Interviewer: The target is the flagellar FliJ protein from Roseobacteraceae: MSRKQLKDLHIVSQLRFLQEYAKISSILREEAQIREQLMRLEQKSLQVDAPTDAIQTMSLVGADILWQSWVSRSRRQLNMELAQVLARKSDAIAGFRKAFGKRKAVEQMLQLEKDDRKKHQMRKFYDRLMSGN

The starting nanobody, numbered sequentially, is: QVQLQESGGGLVQAGGSLRLSCAASGTISNIEARGWYRQAPGKEREFVAAILSSGNTYYADSVKGRFTISRDNAKNTVYLQMNSLKPEDTAVYYCAVAKFIRGTSLLQLYWGQGTQVTVSS

A model of the two together, with the target as the first chain:
């Protein structure tokens, strides 16, 4: 593989890595938003005004049942969305590891080429020094 | 600082073609790669195509054979010719340039504002 081909491969591997990194960052933000919504839903479901008389208690029972039903459906939906995001996160981690590994491998190949070029330059210098015949 | 201006987006019927352009201005020295990314509603931004300073081109599998990236170095402009367009190609298309972070071998991307491409069935 030529030095120019290796440089190109290094650039491409970094472009792929940056895409995979941005994908994970986006998924993490989405996960955090769903977890925040779940947290706020739990705060709302625990937020109960103490009734002050029996009439107020009776009027709140119907609304409380509807509220608890809404909270239950909302929690189920958010947990389903969270599960889908966590599945996408798992896939994105696999893709990121692959892109990271490819970038690391290319970096190693660039270092070997750099070391080989130094050896070649030393050989040329030595050959010039010894070309006295 | 790099400034990128996309143009050429629009509405097209499936099977049609569009040509996107991206002109770069400002600090345009040492650009290592120019390219296109796209983002459909509700999806992550994805790589589409790049042309490197060497002139070599790279494409996402989903667009190979249908899209062609090219450049005009005198105009500091990169083009994306999009043929055989599908509804799945509907997205905001972002021009990007990649430059090494000064003193490192790490790339940083600079983005345009995006141009909408809509492919109707």
């Amino acid at each position: 593989m030529s030095r120019k081909q290796l440089k190109d491969l290094h650039i491409v591997s970094q472009l792929r890595f940056l895409q995979e990194y941005a994908k994970i960052s986006s998924i993490l933000r989405e996960e955090a938003q769903i977890r925040e919504q779940l947290m706020r839903l739990e705060q709302k479901s625990l937020q109960v005004d103490a009734p002050t008389d029996a009439i107020q208690t009776m009027s709140l029972v119907g609304a409380d049942i509807l509220w608890q039903s809404w909270v239950s459906r909302s929690r189920r939906q958010l947990n389903m969305e969270l599960a889908q995001v966590l599945a996408r996160k798992s896939d994105a981690i696999a893709g990121f590891r692959k892109a990271f590994g490819k970038r690391k491998a290319v970096e190693q190949m660039l270092q070997l080429e750099k070391d080989d070029r130094k050896k070649h330059q030393m050989r040329k210098f030595y050959d010039r020094l010894m070309s006295g015949n | 600082q790099v400034q990128l201006q996309e143009s050429g987006g629009g509405l097209v019927q499936a099977g049609g073609s569009l040509r996107l352009s991206c002109a770069a201005s400002g600090t345009i020295s040492n650009i290592e790669a120019r390219g296109w990314y796209r983002q459909a509603p509700g999806k992550e931004r994805e790589f589409v195509a790049a042309i490197l300073s060497s002139g070599n081109t790279y494409y996402a599998d989903s667009v190979k054979g249908r899209f062609t990236i090219s450049r005009d170095n005198a105009k500091n402009t990169v083009y994306l010719q999009m043929n055989s367009l599908k509804p799945e190609d509907t997205a905001v298309y972002y021009c990007a340039v990649a430059k090494f972070i000064r003193g490192t071998s790490l790339l940083q991307l600079y983005w345009g504002q995006g141009t909408q491409v809509t492919v109707s069935s």

All structures and binding outcomes here are predicted, and none is measured.

Is the binder's Leu52→Ala/Ser105→Asn variant stronger or weaker than the starting design?

Designer: Far weaker, by prediction. Leu52 in CDR2 originally rests against the target's Asp8 and Ile11, while Ser105 in CDR3 makes a backbone hydrogen bond to its Gln14. The candidate has no reliable pose. Alanine may be too small, but I can't separate the swaps.

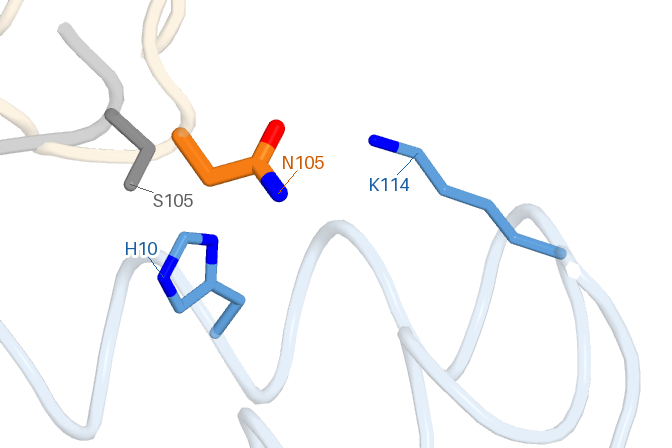
Binder swap Ser105→Asn near target His10 and Lys114, with the old side chain gray, the new one orange and target residues blue. Each close-up shows one of several predicted models, with close polar atoms joined by dashes; a bond that most other predictions lack is treated as absent in the text.

Interviewer: What consequence does Tyr58→Val/Leu107→Arg have?

Designer: Predicted binding becomes much weaker. In the starting design, Tyr58 covers target Val12, and Leu107 nestles among target Ile11, Gln14 and Leu15. No dependable pose emerges, plausibly because arginine brings a charge into that largely greasy patch.

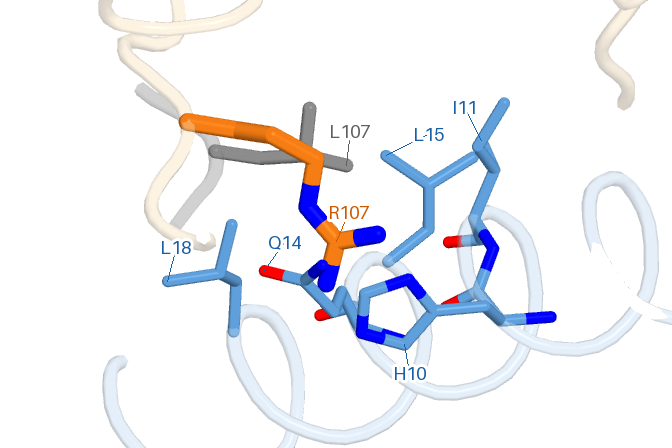
Leu107→Arg overlaid on the earlier pose, with target Ile11, Gln14 and Leu15.

Interviewer: Does Leu106→Tyr/Leu109→Ile make a better binder?

Designer: Yes, it's predicted to. In CDR3, Leu106 only grazes the target, whereas the larger tyrosine lies against its Arg103. Ile109 keeps leucine's contact with target Leu18 and adds Leu15. Binder Phe100 and Ser105 also pick up target His10. Either swap could be improving the fit, and both enter the working design.

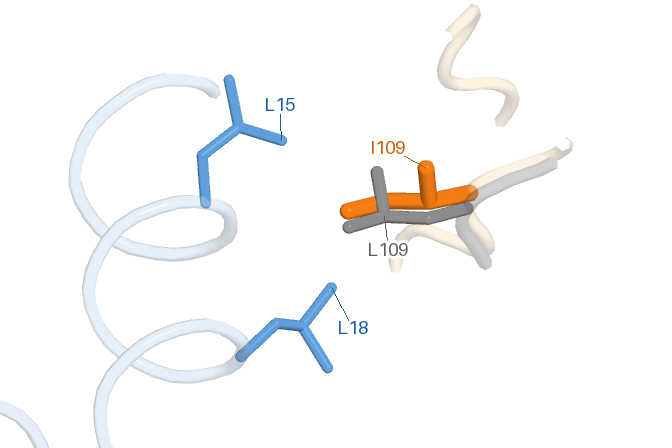
Leu109→Ile beside target Leu15 and Leu18.

Interviewer: What's the likely effect of Phe100→Gly/Ser105→Gly?

Designer: Likely a loss in binding. Both positions let go of target His10, though Gly105 keeps the backbone bond to target Gln14. Removing the ring costs packing, and the glycines may also loosen CDR3.

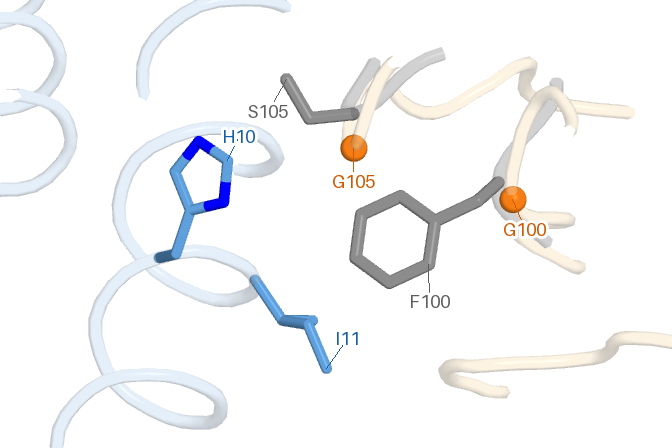
Phe100→Gly/Ser105→Gly with target His10 and Ile11.

Interviewer: Is Ser53→Leu/Ser54→Tyr stronger or weaker than the working design?

Designer: Far weaker in the prediction. Ser53 skims target Lys7, while Ser54 touches target Lys4 and hydrogen-bonds to Asp8. The candidate has no convincing placement, so crowding by the bulkier pair is only a guess.

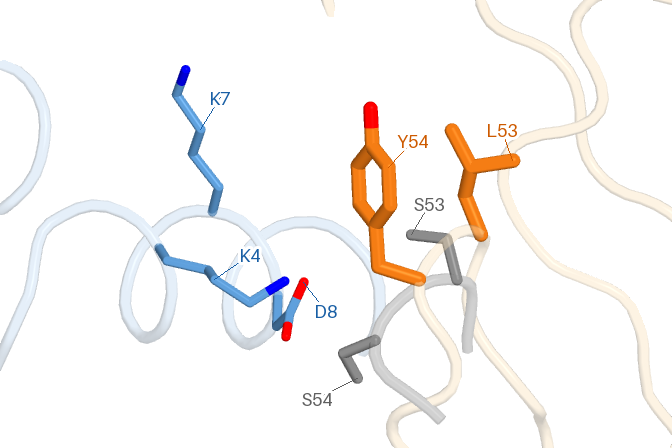
Ser53→Leu/Ser54→Tyr near target Lys4, Lys7 and Asp8.

Interviewer: What does Leu52→Asn/Leu107→Asn do to binding?

Designer: It's expected to weaken sharply. Both leucines lean on target Ile11, and Leu107 also meets target Leu15. Asparagine is similar in size but polar, which probably suits that surface poorly, and the pose becomes uncertain.

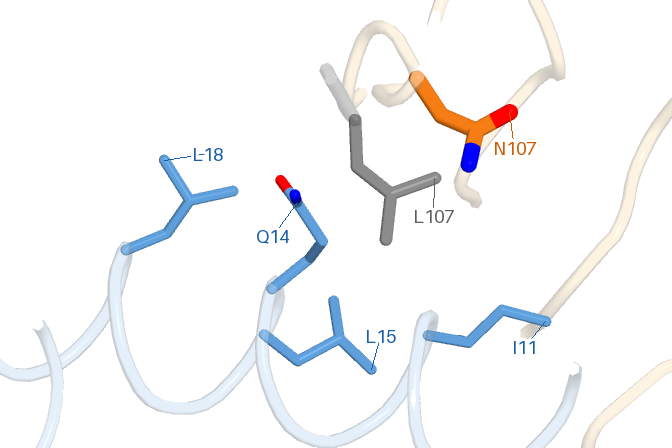
Leu107→Asn overlaid on the earlier pose, with target Ile11, Gln14 and Leu15.

Interviewer: Does Tyr58→Val/Ser105→Asp improve the binder?

Designer: No, predicted binding is about the same. Asp105 retains the backbone bonds to target His10 and Gln14 and adds a salt bridge to Lys114, but Val58 hardly reaches target Val12, which tyrosine covered. Gain and loss may cancel. The working design stays as it is.

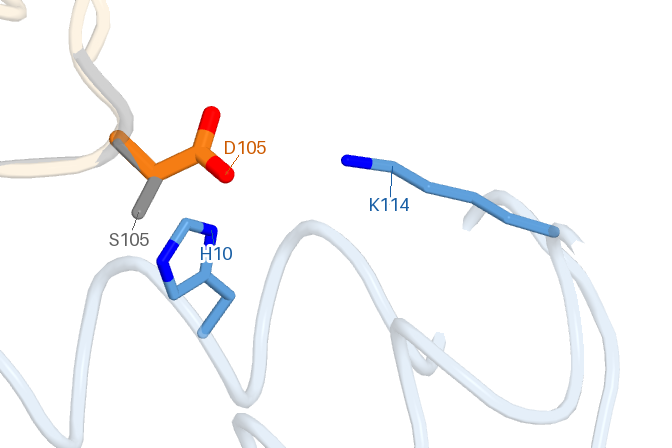
Ser105→Asp beside target His10 and Lys114.

Interviewer: What should we expect from Ile28→Thr/Leu52→Arg?

Designer: A predicted gain in binding. Where leucine lay against target Asp8 and Ile11, Arg52 forms a salt bridge with Asp8 and reaches target Leu15. The pose shifts, bringing the binder's framework Tyr37 onto target Gln19 and Ala22. Position 28 in CDR1 makes no lasting contact either way, so arginine is the likelier cause, though it isn't tested alone. Both swaps carry forward.

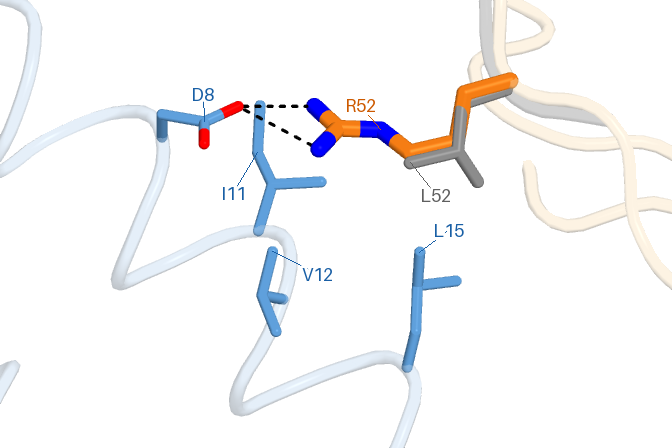
Leu52→Arg with target Asp8, Ile11 and Leu15, the old binder overlaid on the new pose.

Interviewer: Is Arg52→Ile/Phe100→Ile stronger or weaker than that?

Designer: Much weaker, as modelled. Ile52 touches target Asp8 and Ile11 but cannot form the salt bridge. Phe100 sits on target Ile11 in the working design, and Ile100 loses that hold. The binder shifts, and regained CDR2 hydrogen bonds to Asp8 apparently don't compensate.

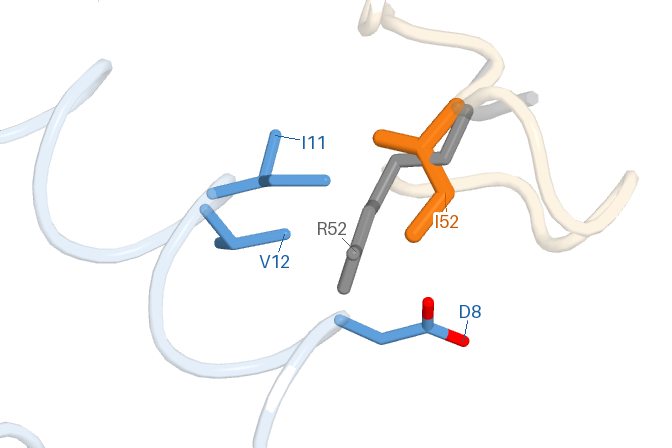
Arg52→Ile with target Asp8, Ile11 and Val12, the old binder overlaid on the new pose.

Interviewer: How does Ala98→Phe/Ser105→Tyr affect binding?

Designer: Computed binding falls steeply. Ala98 lightly brushes target Leu15 and Leu18, and Ser105 has its backbone bond to target Gln14. There may be too little room for these rings, but no trustworthy pose shows it.

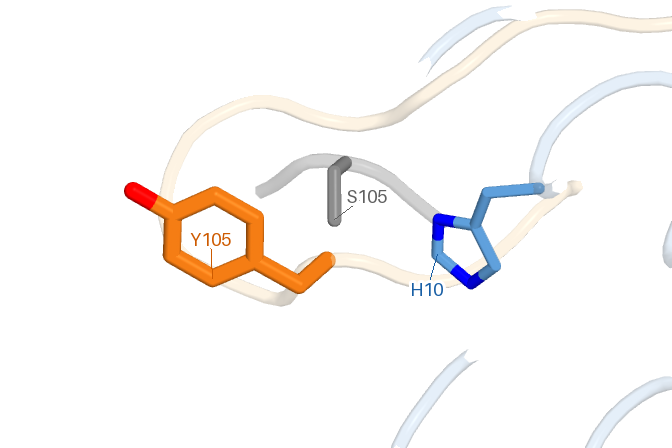
Ser105→Tyr overlaid on the earlier pose, near target His10.

Interviewer: Does Tyr106→Leu/Leu107→Ser make it better?

Designer: No, it's predicted to be far worse. Tyr106 now lies against target His10 and Glu107, hydrogen-bonding to the latter, while binder Leu107 covers target Gln14 and Leu15. The candidate's pose is unresolved. Leucine lacks tyrosine's hydroxyl and serine offers little nonpolar surface, so both could contribute.

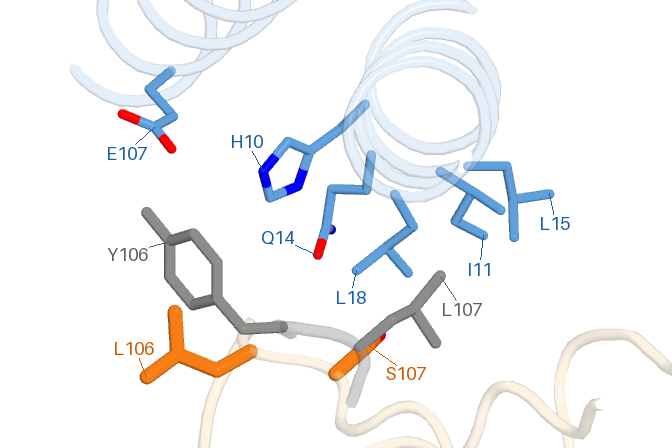
Tyr106→Leu/Leu107→Ser overlaid on the earlier pose, with target His10, Gln14, Leu15 and Glu107.

Interviewer: What's the likely effect of Ser54→Asn/Tyr58→Asp?

Designer: Stronger binding is predicted. Since the pose shifted, neither Ser54 nor Tyr58 has a consistent partner. Asn54 only grazes target Asp8, but Asp58 forms a salt bridge with target Arg16. That charge pairing probably explains the gain, and both swaps join the working design.

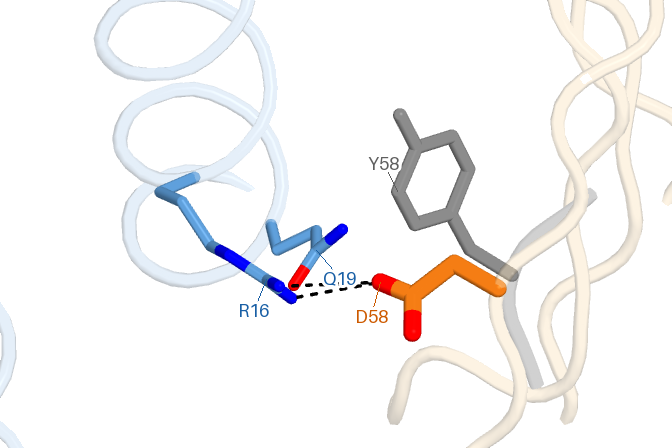
Tyr58→Asp beside target Arg16 and Gln19.

Interviewer: Does Arg52→Tyr/Phe100→Tyr come out stronger or weaker?

Designer: Far weaker, by prediction, with no settled pose. Neutral tyrosine cannot replace arginine's salt bridge to target Asp8, and position 100 gains a hydroxyl near the target's nonpolar Ile11. Either might hurt.

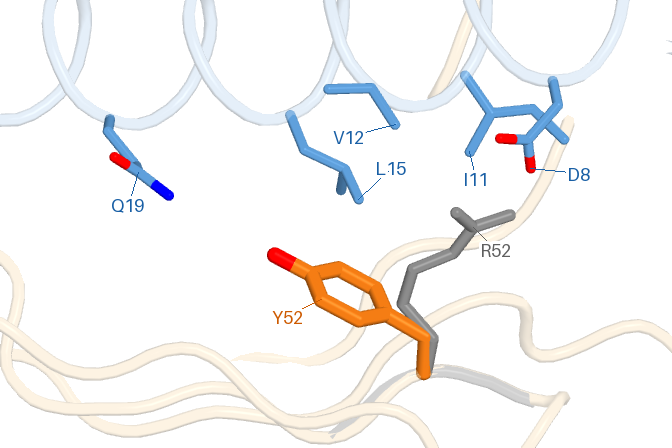
Arg52→Tyr overlaid on the earlier pose, with target Asp8, Leu15 and Gln19.

Interviewer: What follows from Arg52→Leu/Ile109→Leu?

Designer: Modelled binding becomes much weaker. Both swaps restore starting residues. Leu109 still meets target Leu18, and Leu52 touches target Asp8, Ile11 and Val12, but the salt bridge is gone. Binder Glu32 and Ala33 also lose their packing. This suggests nonpolar contact at 52 is a poor substitute for the charge pair.

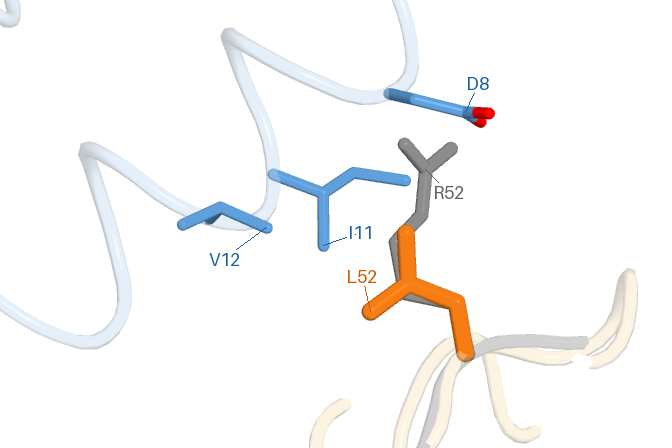
Arg52→Leu with target Asp8, Ile11 and Val12, the old binder overlaid on the new pose.

Interviewer: Is the binder better with Arg52→Tyr/Tyr106→Asn?

Designer: No, it's expected to be far worse. The swaps remove the charge facing target Asp8 and the ring against target His10 and Glu107. With no credible pose, I can't say which matters more.

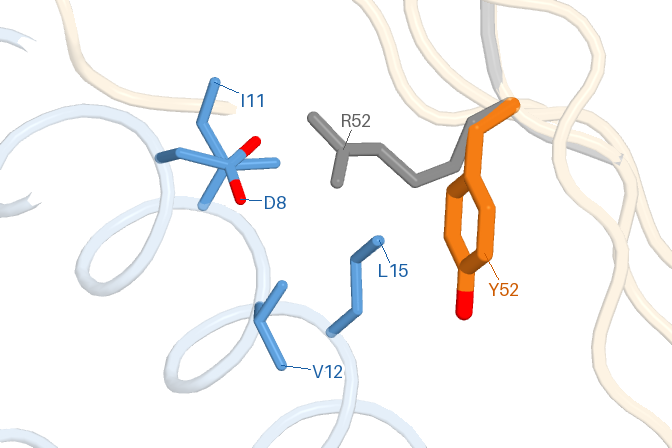
Arg52→Tyr overlaid on the earlier pose, near target Asp8, Ile11 and Leu15.

Interviewer: What is Asp58→Asn/Leu107→Ile likely to do?

Designer: The prediction is a large loss. Both look conservative, yet no firm pose results. Asparagine drops the charge that pairs with target Arg16, and isoleucine branches closer to the backbone, perhaps disturbing the fit against target Gln14 and Leu15.

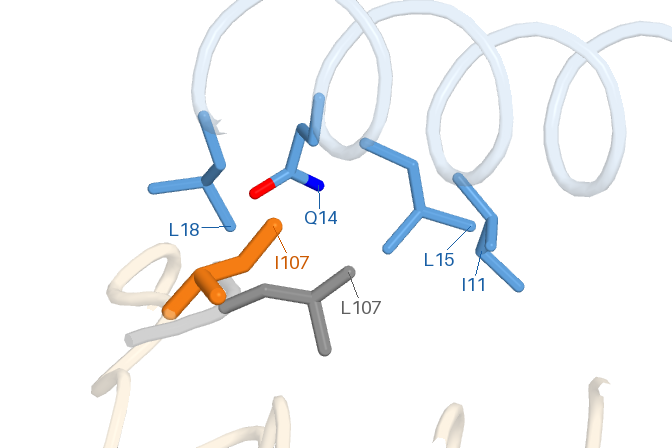
Leu107→Ile overlaid on the earlier pose, with target Gln14 and Leu15.

Interviewer: Is Arg52→Lys/Ile109→Tyr stronger or weaker?

Designer: Much weaker as computed, and its placement is unclear. Lysine keeps the charge but may not reproduce arginine's reach to target Asp8 and Leu15. Alternatively, tyrosine may fit poorly where Ile109 meets target Leu18.

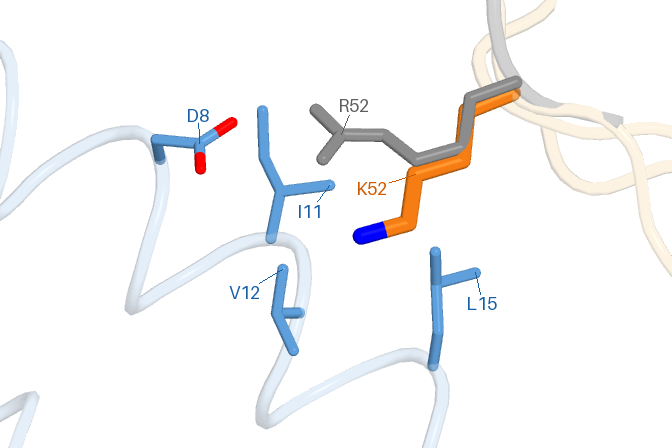
Arg52→Lys overlaid on the earlier pose, with target Asp8 and Leu15.

Interviewer: What consequence does Phe100→Glu/Ile109→Tyr have?

Designer: Predicted binding weakens greatly. Glu100 scarcely reaches target Ile11, where phenylalanine sat, and binder Tyr106 loses its hydrogen bond to target Glu107. Tyr109 still contacts target Leu18, so lost packing at 100 is a plausible cause, though tyrosine may share the blame.

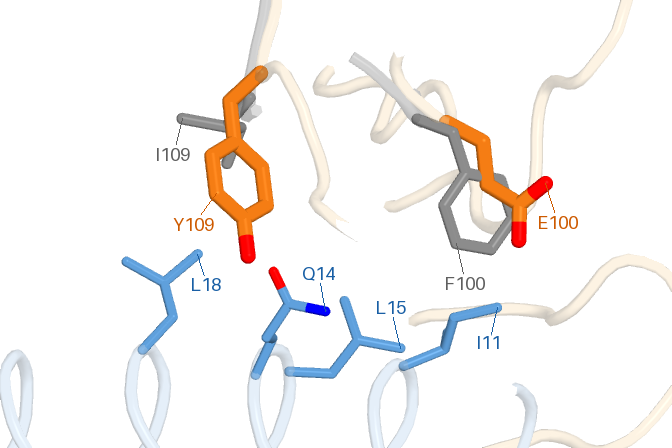
Phe100→Glu/Ile109→Tyr with target Ile11 and Leu18, the old binder overlaid on the new pose.

Interviewer: Which design is best overall?

Designer: The one carrying Ile28→Thr/Leu52→Arg/Ser54→Asn/Tyr58→Asp/Leu106→Tyr/Leu109→Ile, predicted to bind far better than the start: QVQLQESGGGLVQAGGSLRLSCAASGTTSNIEARGWYRQAPGKEREFVAAIRSNGNTDYADSVKGRFTISRDNAKNTVYLQMNSLKPEDTAVYYCAVAKFIRGTSYLQIYWGQGTQVTVSS

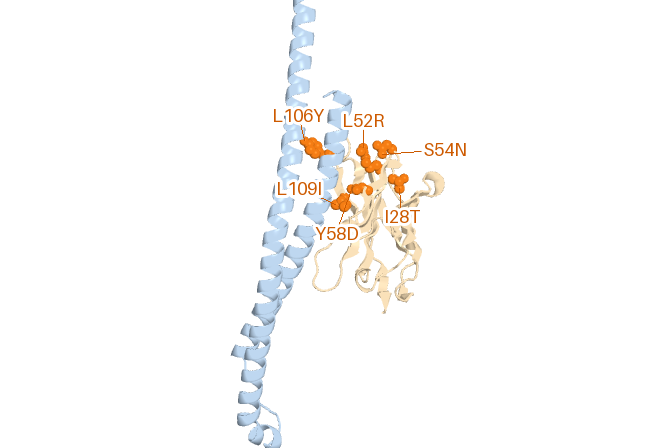
The whole final complex, target pale blue and binder pale orange, with side chains that differ from the start as orange spheres.

Interviewer: What does this target want from a binder?

Designer: The predictions favor nonpolar packing along a target helix, flanked by matched charges. In CDR3, Phe100, Leu107 and Ile109 cover target Ile11, Leu15 and Leu18, while Tyr106 offers a ring to target His10 and a hydrogen bond to Glu107. In CDR2, Arg52 and Asp58 pair with target Asp8 and Arg16. The framework contributes too, with Tyr37 and Phe47 on target Gln19, and Glu44 paired with target Arg88.

They argue against replacing the binder's Arg52, Phe100 or Leu107, even with similar residues, and against adding bulk at 53 and 54, at 98 and 105, or at 109. Those swaps all come in pairs, so each warning is firmer for the pair than for any single position.